User: The target is an HAD-IIIA family hydrolase from Bradyrhizobium.

Target sequence: MKPVVFFDRDGVLNEDHGYLFEPGKLQWIEGAREAVKTVNDAGYLAFVVTNQSGVARGFYAEPDVEVLHRGMSDELAKVGARIDAFEYCPHHPNAVVAQYRVACVCRKPGPGMLRMLLGRMPSMSREAF

Starting binder: REGRIAGFFLAPPGDPEESRAWLRAMRSEGIDLEEALKNLRELKEKLPNLSPRMRRIFDVAEERIEEAIR

Backbone model:
Amino acid sequence: MKPVVFFDRDGVLNEDHGYLFEPGKLQWIEGAREAVKTVNDAGYLAFVVTNQSGVARGFYAEPDVEVLHRGMSDELAKVGARIDAFEYCPHHPNAVVAQYRVACVCRKPGPGMLRMLLGRMPSMSREAF
Amino acid sequence: REGRIAGFFLAPPGDPEESRAWLRAMRSEGIDLEEALKNLRELKEKLPNLSPRMRRIFDVAEERIEEAIR
């Protein structure tokens, strides 16, 4: 079974200027893409776990988060790197958008995103892919 | 040891409370933090030319794991 690296997104992979959702505003932290490549080359699974309360605040939508993550994957691929799965939490107990005003188990440090990713690992190492 | 996962979390250096809480969640879910520390140290040896920013992120992650298993 391969070891795992969990990356936070904002402030680890990309500069954290608050509520990033636009691919054109993505700024990679120096060395981040190379670090992901090294993690890949060492045989590690690389996962992103990120709280995206901008969805709960109504600043952007879940499709915007998913578009950004696809863009990040495209940029990583240019250096031969990959993220094996992205997980994000769109909830906040004080959400402005009612459907996201939930005391969820996925918002870090709650374990929900961790559990989702760990549950995928046996399937990912077998024929599920 | 069998069936256990070794993994570590890279977080922004200026957010120690979230990082500590996430490590507790990882341990509670059965992640082997002692093996994770070994893996992180071995991985860092493969990254001798990390940017200063990424090196700090990895160093802080190592410190947090050491703290958690102490």

Advisor: All structures and binding outcomes here are computed predictions, not measurements.

User: Is this binder improved by Phe9→Ile/Ala11→Pro?

Advisor: It appears not; predicted binding worsens. Phe9, on the binder's strand, lies against target Phe6, Asp8, Val49 and Lys108, whereas isoleucine reaches only Phe6. In the following loop, proline grazes the target as lightly as alanine does. Losing the broad aromatic ring is the likelier cause, though the two replacements are not separated.

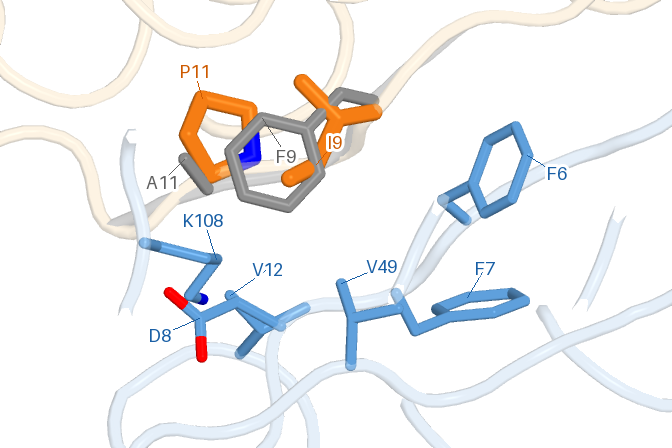
Phe9→Ile/Ala11→Pro near target Phe6, Asp8, Val49 and Lys108, with old side chains gray, new ones orange and target residues blue. In every panel, a dashed line is a polar contact in that particular model; the description keeps to bonds found in a majority of the models.

User: For binding to the target, is the Ile5→Phe/Ala11→Trp variant an upgrade or a downgrade?

Advisor: A predicted downgrade. At binder loop position 5, phenylalanine keeps target Leu118 and Met121 and trades Met1 for Ser125 and Ala128. Tryptophan at 11 adds bulk without gaining any firm contact, and binder Ile31 loses target Leu118. These shifts do not clearly explain the decline.

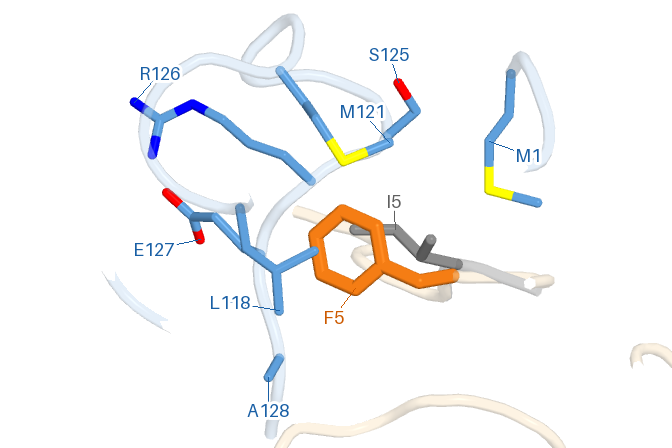
Ile5→Phe near target Met1, Leu118, Met121, Ser125 and Ala128.

User: Will Leu43→Phe/Arg53→Val let the binder engage the target more strongly?

Advisor: No, about as strongly in the prediction. On the binder's second helix, Leu43 touches target Val39, and phenylalanine adds Thr38, Ala42 and Tyr44. On the third helix, valine keeps target Ile29 but cannot form arginine's salt bridge to Glu15. Gain and loss may cancel, or neither may matter much.

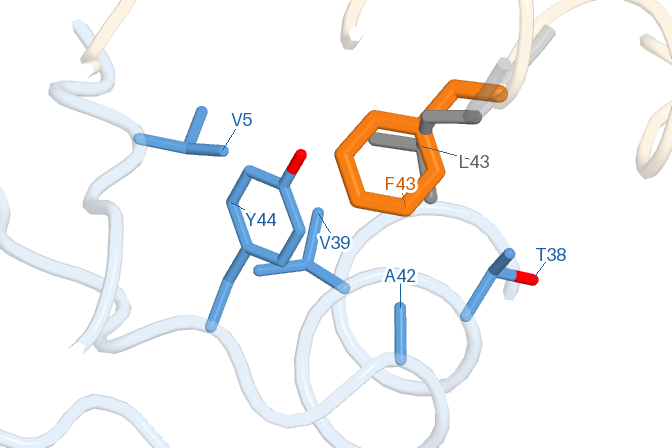
Leu43→Phe near target Thr38, Val39, Ala42 and Tyr44.

User: Does Gly7→Met/Ala25→Leu make the binder–target association less stable?

Advisor: Yes, the modelled association becomes less stable. Both small residues only skim the target. Methionine on the strand now meets target Val4, Phe6 and Leu118, and leucine on the first helix meets Pro111 and Leu114. However, binder Met26 and Ile31 both lose target Phe6, and Met26 also loses Leu114, suggesting that the larger side chains displace their neighbours.

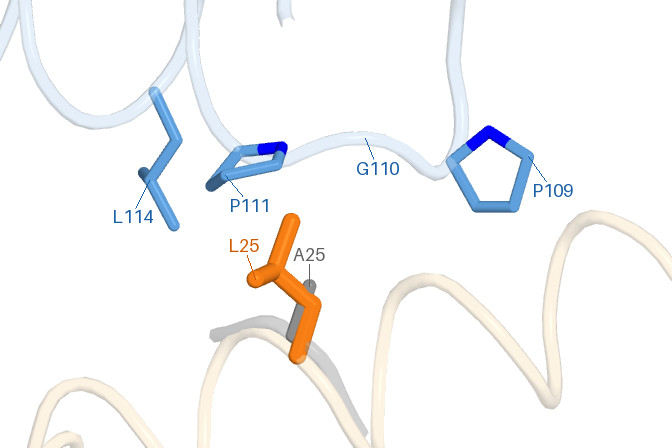
Ala25→Leu near target Pro109, Pro111 and Leu114.

User: Is the binder improved by Ala25→Thr/Leu47→Met?

Advisor: It appears so; predicted binding improves, and this variant becomes the parent sequence. Where alanine only brushes the target, threonine hydrogen-bonds to the backbone of target Pro109 and rests against Pro111. A small hydroxyl-bearing side chain plausibly suits this accessible backbone. At binder loop position 47, methionine keeps target Thr38 and adds Ala35. Either replacement could supply the gain.

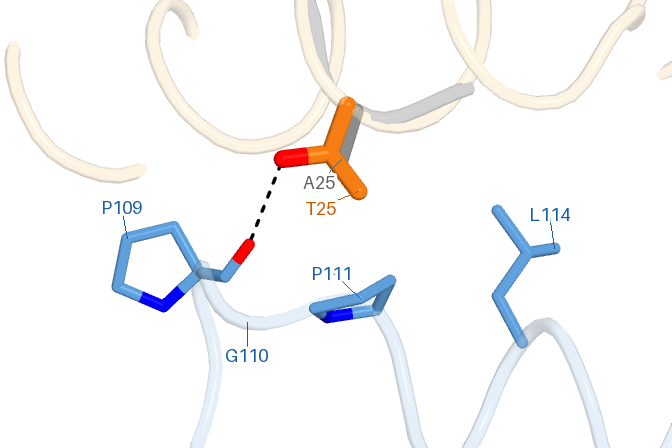
Ala25→Thr near target Pro109, Gly110 and Pro111.

User: Is Gly7→Tyr/Met54→Thr an upgrade or a downgrade for binding?

Advisor: A downgrade, as computed. Tyrosine reaches target Val4, Phe6 and Leu118, but binder Met26 again loses Phe6, hinting at crowding around position 7. On the third helix, threonine gains a hydrogen bond to the backbone of target Glu30 while giving up methionine's contact with Ala32, which may also matter.

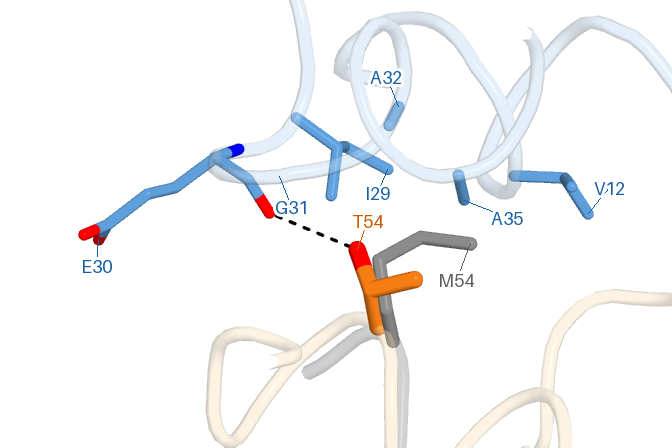
Met54→Thr near target Glu30, Gly31 and Ala32.

User: Will Glu29→Ala/Asn39→Arg let the binder hold the target more strongly?

Advisor: No, it is expected to hold about as strongly. Alanine on the first helix loses the salt bridge to target Arg115 and the contact with Pro111. Arginine on the second helix leans on target Pro3 instead of Tyr44, while its backbone still hydrogen-bonds to Tyr44. The salt bridge seems dispensable, unless other changes compensate.

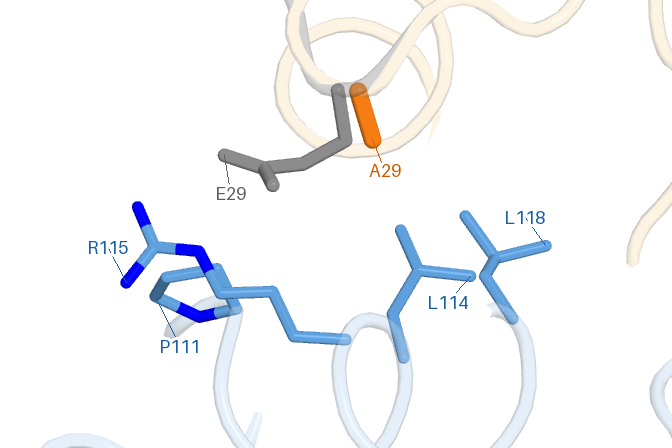
Glu29→Ala near target Pro111, Leu114 and Arg115.

User: Does Gly7→Ala/Trp22→Tyr make the association less stable?

Advisor: No, the predicted association becomes more stable, and both replacements join the parent sequence. Alanine settles against target Val4 and Phe6, which glycine hardly reaches, and its methyl group seems small enough to leave binder Met26 in place. On the first helix, tyrosine keeps target Val49, Lys108, Pro109 and Leu114, but loses tryptophan's Phe6 contact and hydrogen bond to the Gly110 backbone. Filling a small gap at position 7 is a plausible explanation, though neither replacement is isolated.

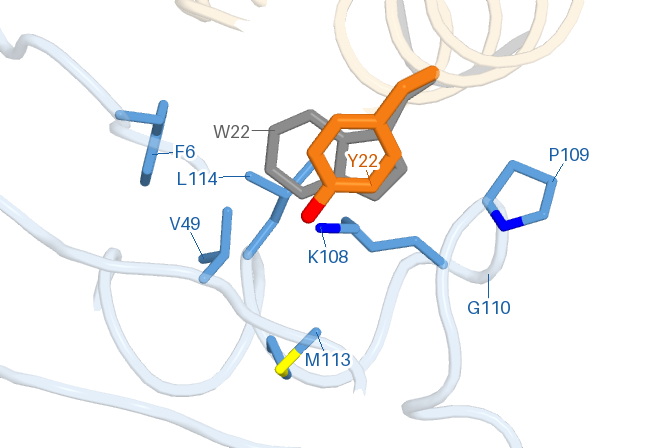
Trp22→Tyr near target Phe6, Val49, Lys108, Pro109 and Leu114.

User: Is this new parent improved by Ala7→Val/Leu43→Tyr?

Advisor: It appears not; predicted binding worsens sharply. Valine keeps target Phe6 but loses Val4. Leu43 touches only target Tyr44 in this parent, while tyrosine adds Thr38, Val39 and Ala42 and hydrogen-bonds to the Val39 backbone. Meanwhile, binder Asn39 loses its hydrogen bond to target Tyr44, and binder Tyr22 loses target Val49. The added bulk may shift how the whole binder sits.

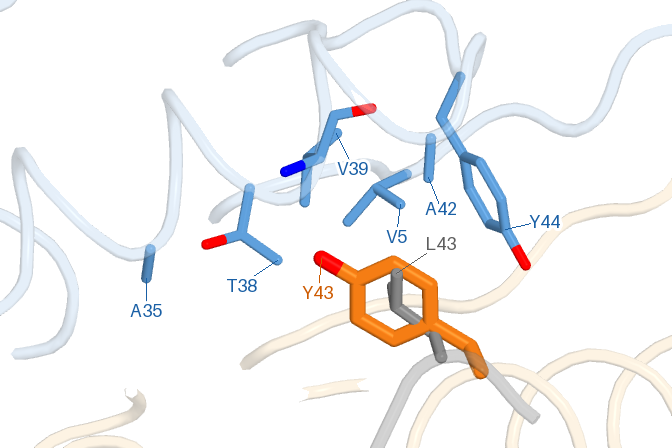
Leu43→Tyr near target Thr38, Val39, Ala42 and Tyr44.

User: For binding, is the Ala11→Val/Ile57→Phe variant an upgrade or a downgrade?

Advisor: A modelled downgrade. Valine, like alanine, stays at the fringe of target Asp8 and Val12. Phenylalanine on the third helix keeps target Val12 and adds Ile29. The backbone of binder Glu29 loses a hydrogen bond to target Arg120, but the local contacts offer no clear explanation.

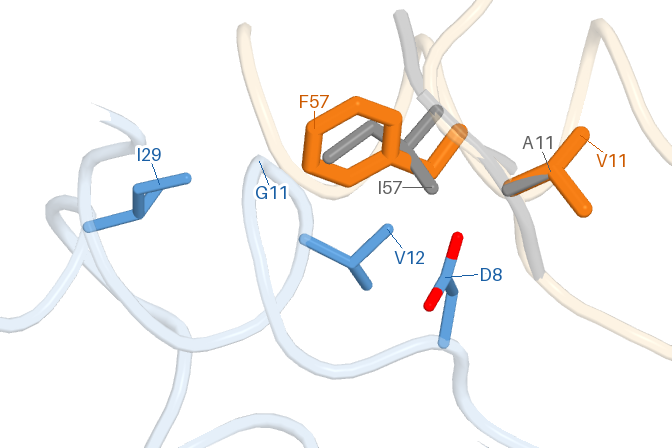
Ala11→Val/Ile57→Phe near target Asp8, Val12 and Ile29.

User: Will Ala11→Ser/Asp15→Gln let the binder engage more strongly?

Advisor: No, predicted strength is about the same. Both positions lie in a binder loop. Serine brushes target Asp8 and Val12 just as alanine does, and neither residue at 15 makes lasting contact, so the interface has little to gain or lose.

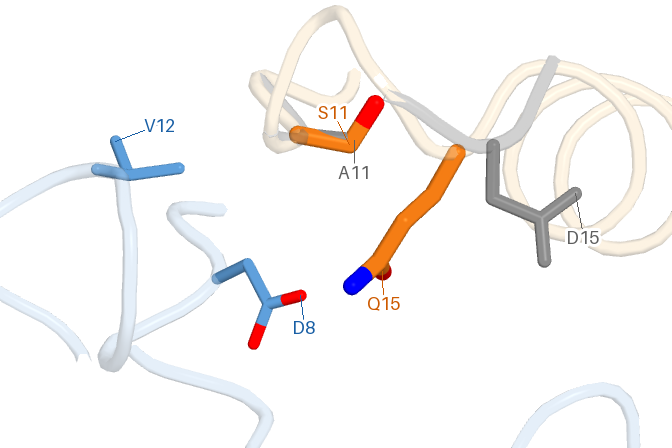
Ala11→Ser/Asp15→Gln with target Asp8 and Val12.

User: Does Ala21→Trp/Glu29→Asp destabilize the association?

Advisor: Yes, the computed association is less stable. On the first helix, tryptophan touches only target Pro109, as alanine does. The shorter aspartate retains the salt bridge to target Arg115 but no longer reaches Pro111. Binder Thr25 also loses its hydrogen bond to target Pro109, and binder Tyr22 loses target Val49, so the helix may sit less snugly.

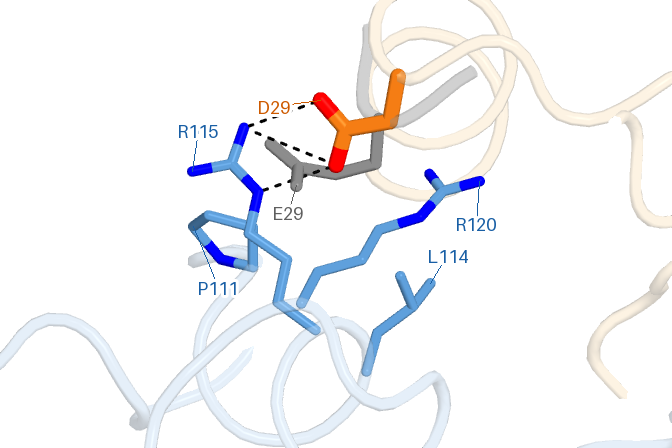
Glu29→Asp near target Pro111, Arg115 and Arg120.

User: Is the binder improved by Ala6→Gly/Tyr22→Phe?

Advisor: It appears not; predicted binding hardly changes. Glycine loses the strand's backbone hydrogen bond from position 6 to target Val4. Phenylalanine keeps target Val49, Lys108 and Pro109 but drops Leu114. This suggests that the ring at 22 can do its job without a hydroxyl.

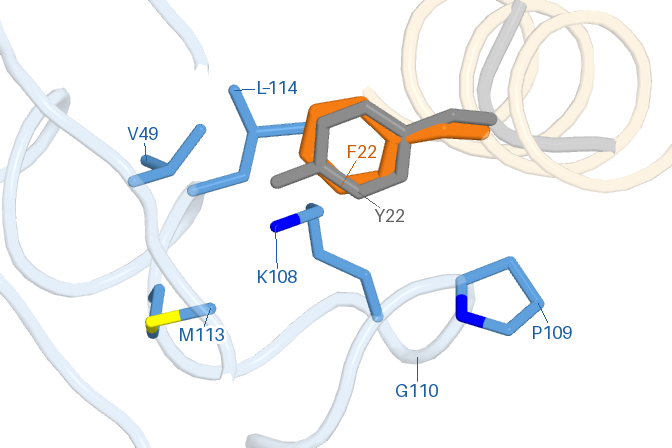
Tyr22→Phe near target Val49, Lys108, Pro109 and Leu114.

User: Is Phe8→Leu/Ile31→Asn an upgrade or a downgrade?

Advisor: Neither; the prediction is a sideways move. Leucine preserves the strand's backbone hydrogen bonds to target Val4 and Phe6 and still touches Val5, so a ring seems unnecessary here. Binder loop residue Ile31 is already marginal in this parent, and asparagine makes no lasting contact.

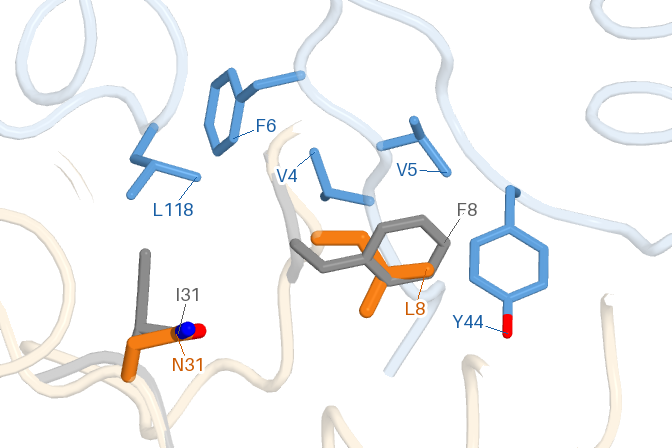
Phe8→Leu/Ile31→Asn with target Val4, Val5, Phe6 and Leu118.

User: Will Phe8→Tyr/Phe58→Met let the binder engage the target more strongly?

Advisor: No, less strongly, as modelled. Tyrosine keeps the strand pairing and target Val5, and adds Tyr44. On the third helix, methionine loses phenylalanine's faint touch on target Ala35, and binder Glu29 loses its bond to target Arg120. The contacts leave the cause unclear.

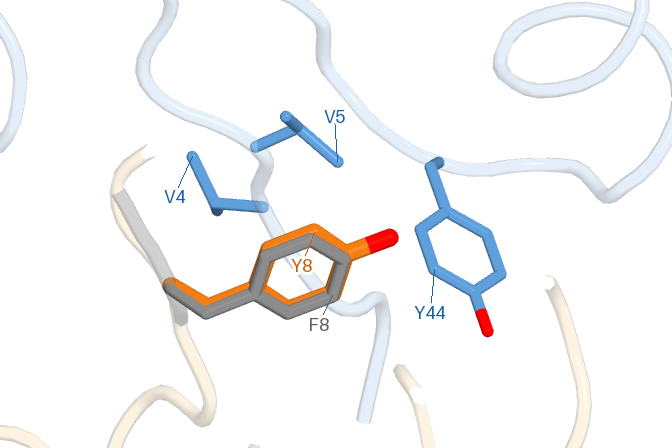
Phe8→Tyr near target Val4, Val5 and Tyr44.

User: Does Ala7→Val/Asn39→Met make the association less stable?

Advisor: Yes, it is predicted to be less stable. Valine touches target Val4 and Phe6 as alanine does, but binder Met26 loses Phe6. Methionine at 39 shifts onto target Pro3 and keeps the backbone bond to Tyr44, much as arginine does in the earlier neutral variant. That casts suspicion on the branched valine, without isolating it.

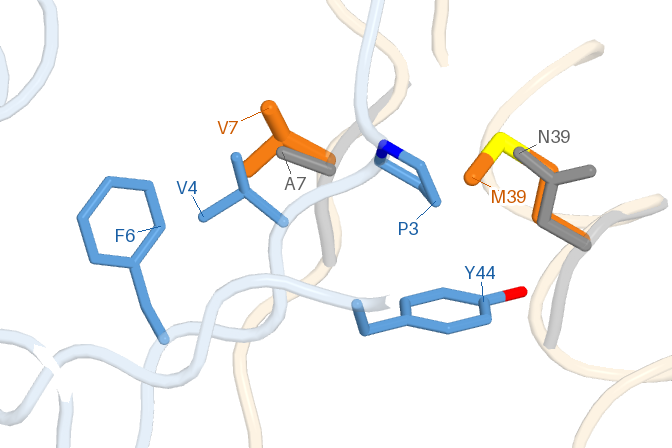
Ala7→Val/Asn39→Met near target Pro3, Val4, Phe6 and Tyr44.

User: Is the binder improved by Pro12→Tyr/Thr25→Ile?

Advisor: It appears not; computed binding worsens. Binder loop residue Pro12 nestles against target Asp8, Gly11 and Val12, whereas tyrosine keeps only Gly11. Isoleucine still touches target Pro111 but has no hydroxyl to bond with the Pro109 backbone. Either loss could account for the decline.

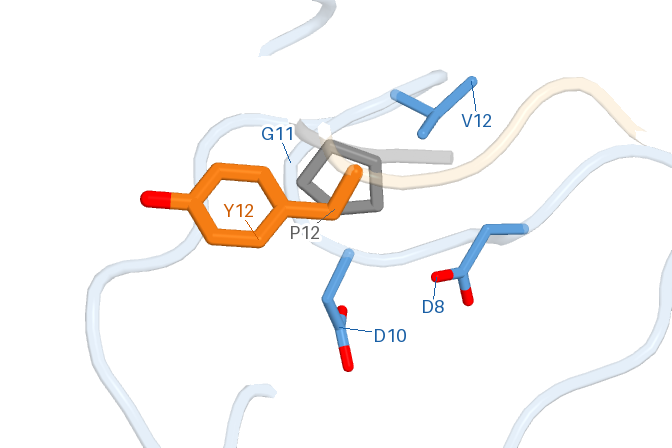
Pro12→Tyr near target Asp8, Gly11 and Val12.

User: Which design is best overall?

Advisor: The parent sequence carrying Gly7→Ala/Trp22→Tyr/Ala25→Thr/Leu47→Met. It is predicted to bind better than the starting binder, and its interface is modelled with confidence.

Final binder: REGRIAAFFLAPPGDPEESRAYLRTMRSEGIDLEEALKNLRELKEKMPNLSPRMRRIFDVAEERIEEAIR

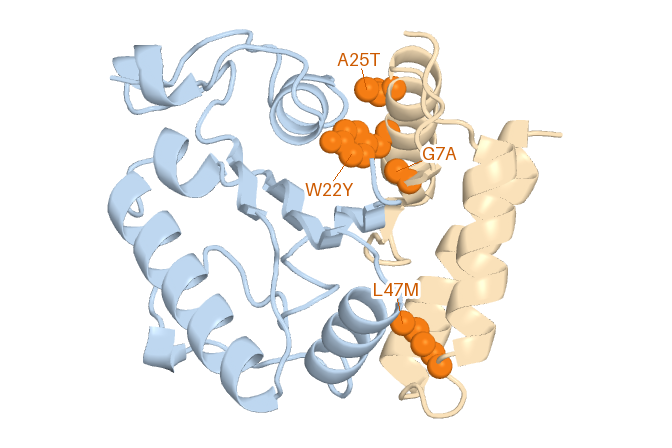
The final complex, with the target pale blue, the binder pale orange and side chains that differ from the start as orange spheres.

User: What does this target want from a binder?

Advisor: The predictions favor a binder strand whose backbone, at positions 6, 8 and 10, pairs with target Val4, Phe6 and Asp8. Side-chain preferences are inferences, since every variant carries two replacements. They point to alanine at binder position 7, phenylalanine or leucine at 8, an aromatic ring at 9 and proline at 12.

On the binder's first helix, they favor tyrosine or phenylalanine at 22 against target Val49, Lys108 and Pro109, threonine at 25 bonding to the Pro109 backbone, and room for Met26 to reach target Phe6. Elsewhere, binder Met47 and Met54 lay flexible nonpolar side chains along the target from Gly31 to Thr38. The salt bridges from binder positions 29 and 53 appear less important.

The predictions argue against anything larger than alanine at binder position 7, especially valine combined with tyrosine at 43, and against leucine or isoleucine at 25. They favor modest additions that leave neighbouring side chains in place, since bulkier residues often gain contacts locally while others are lost.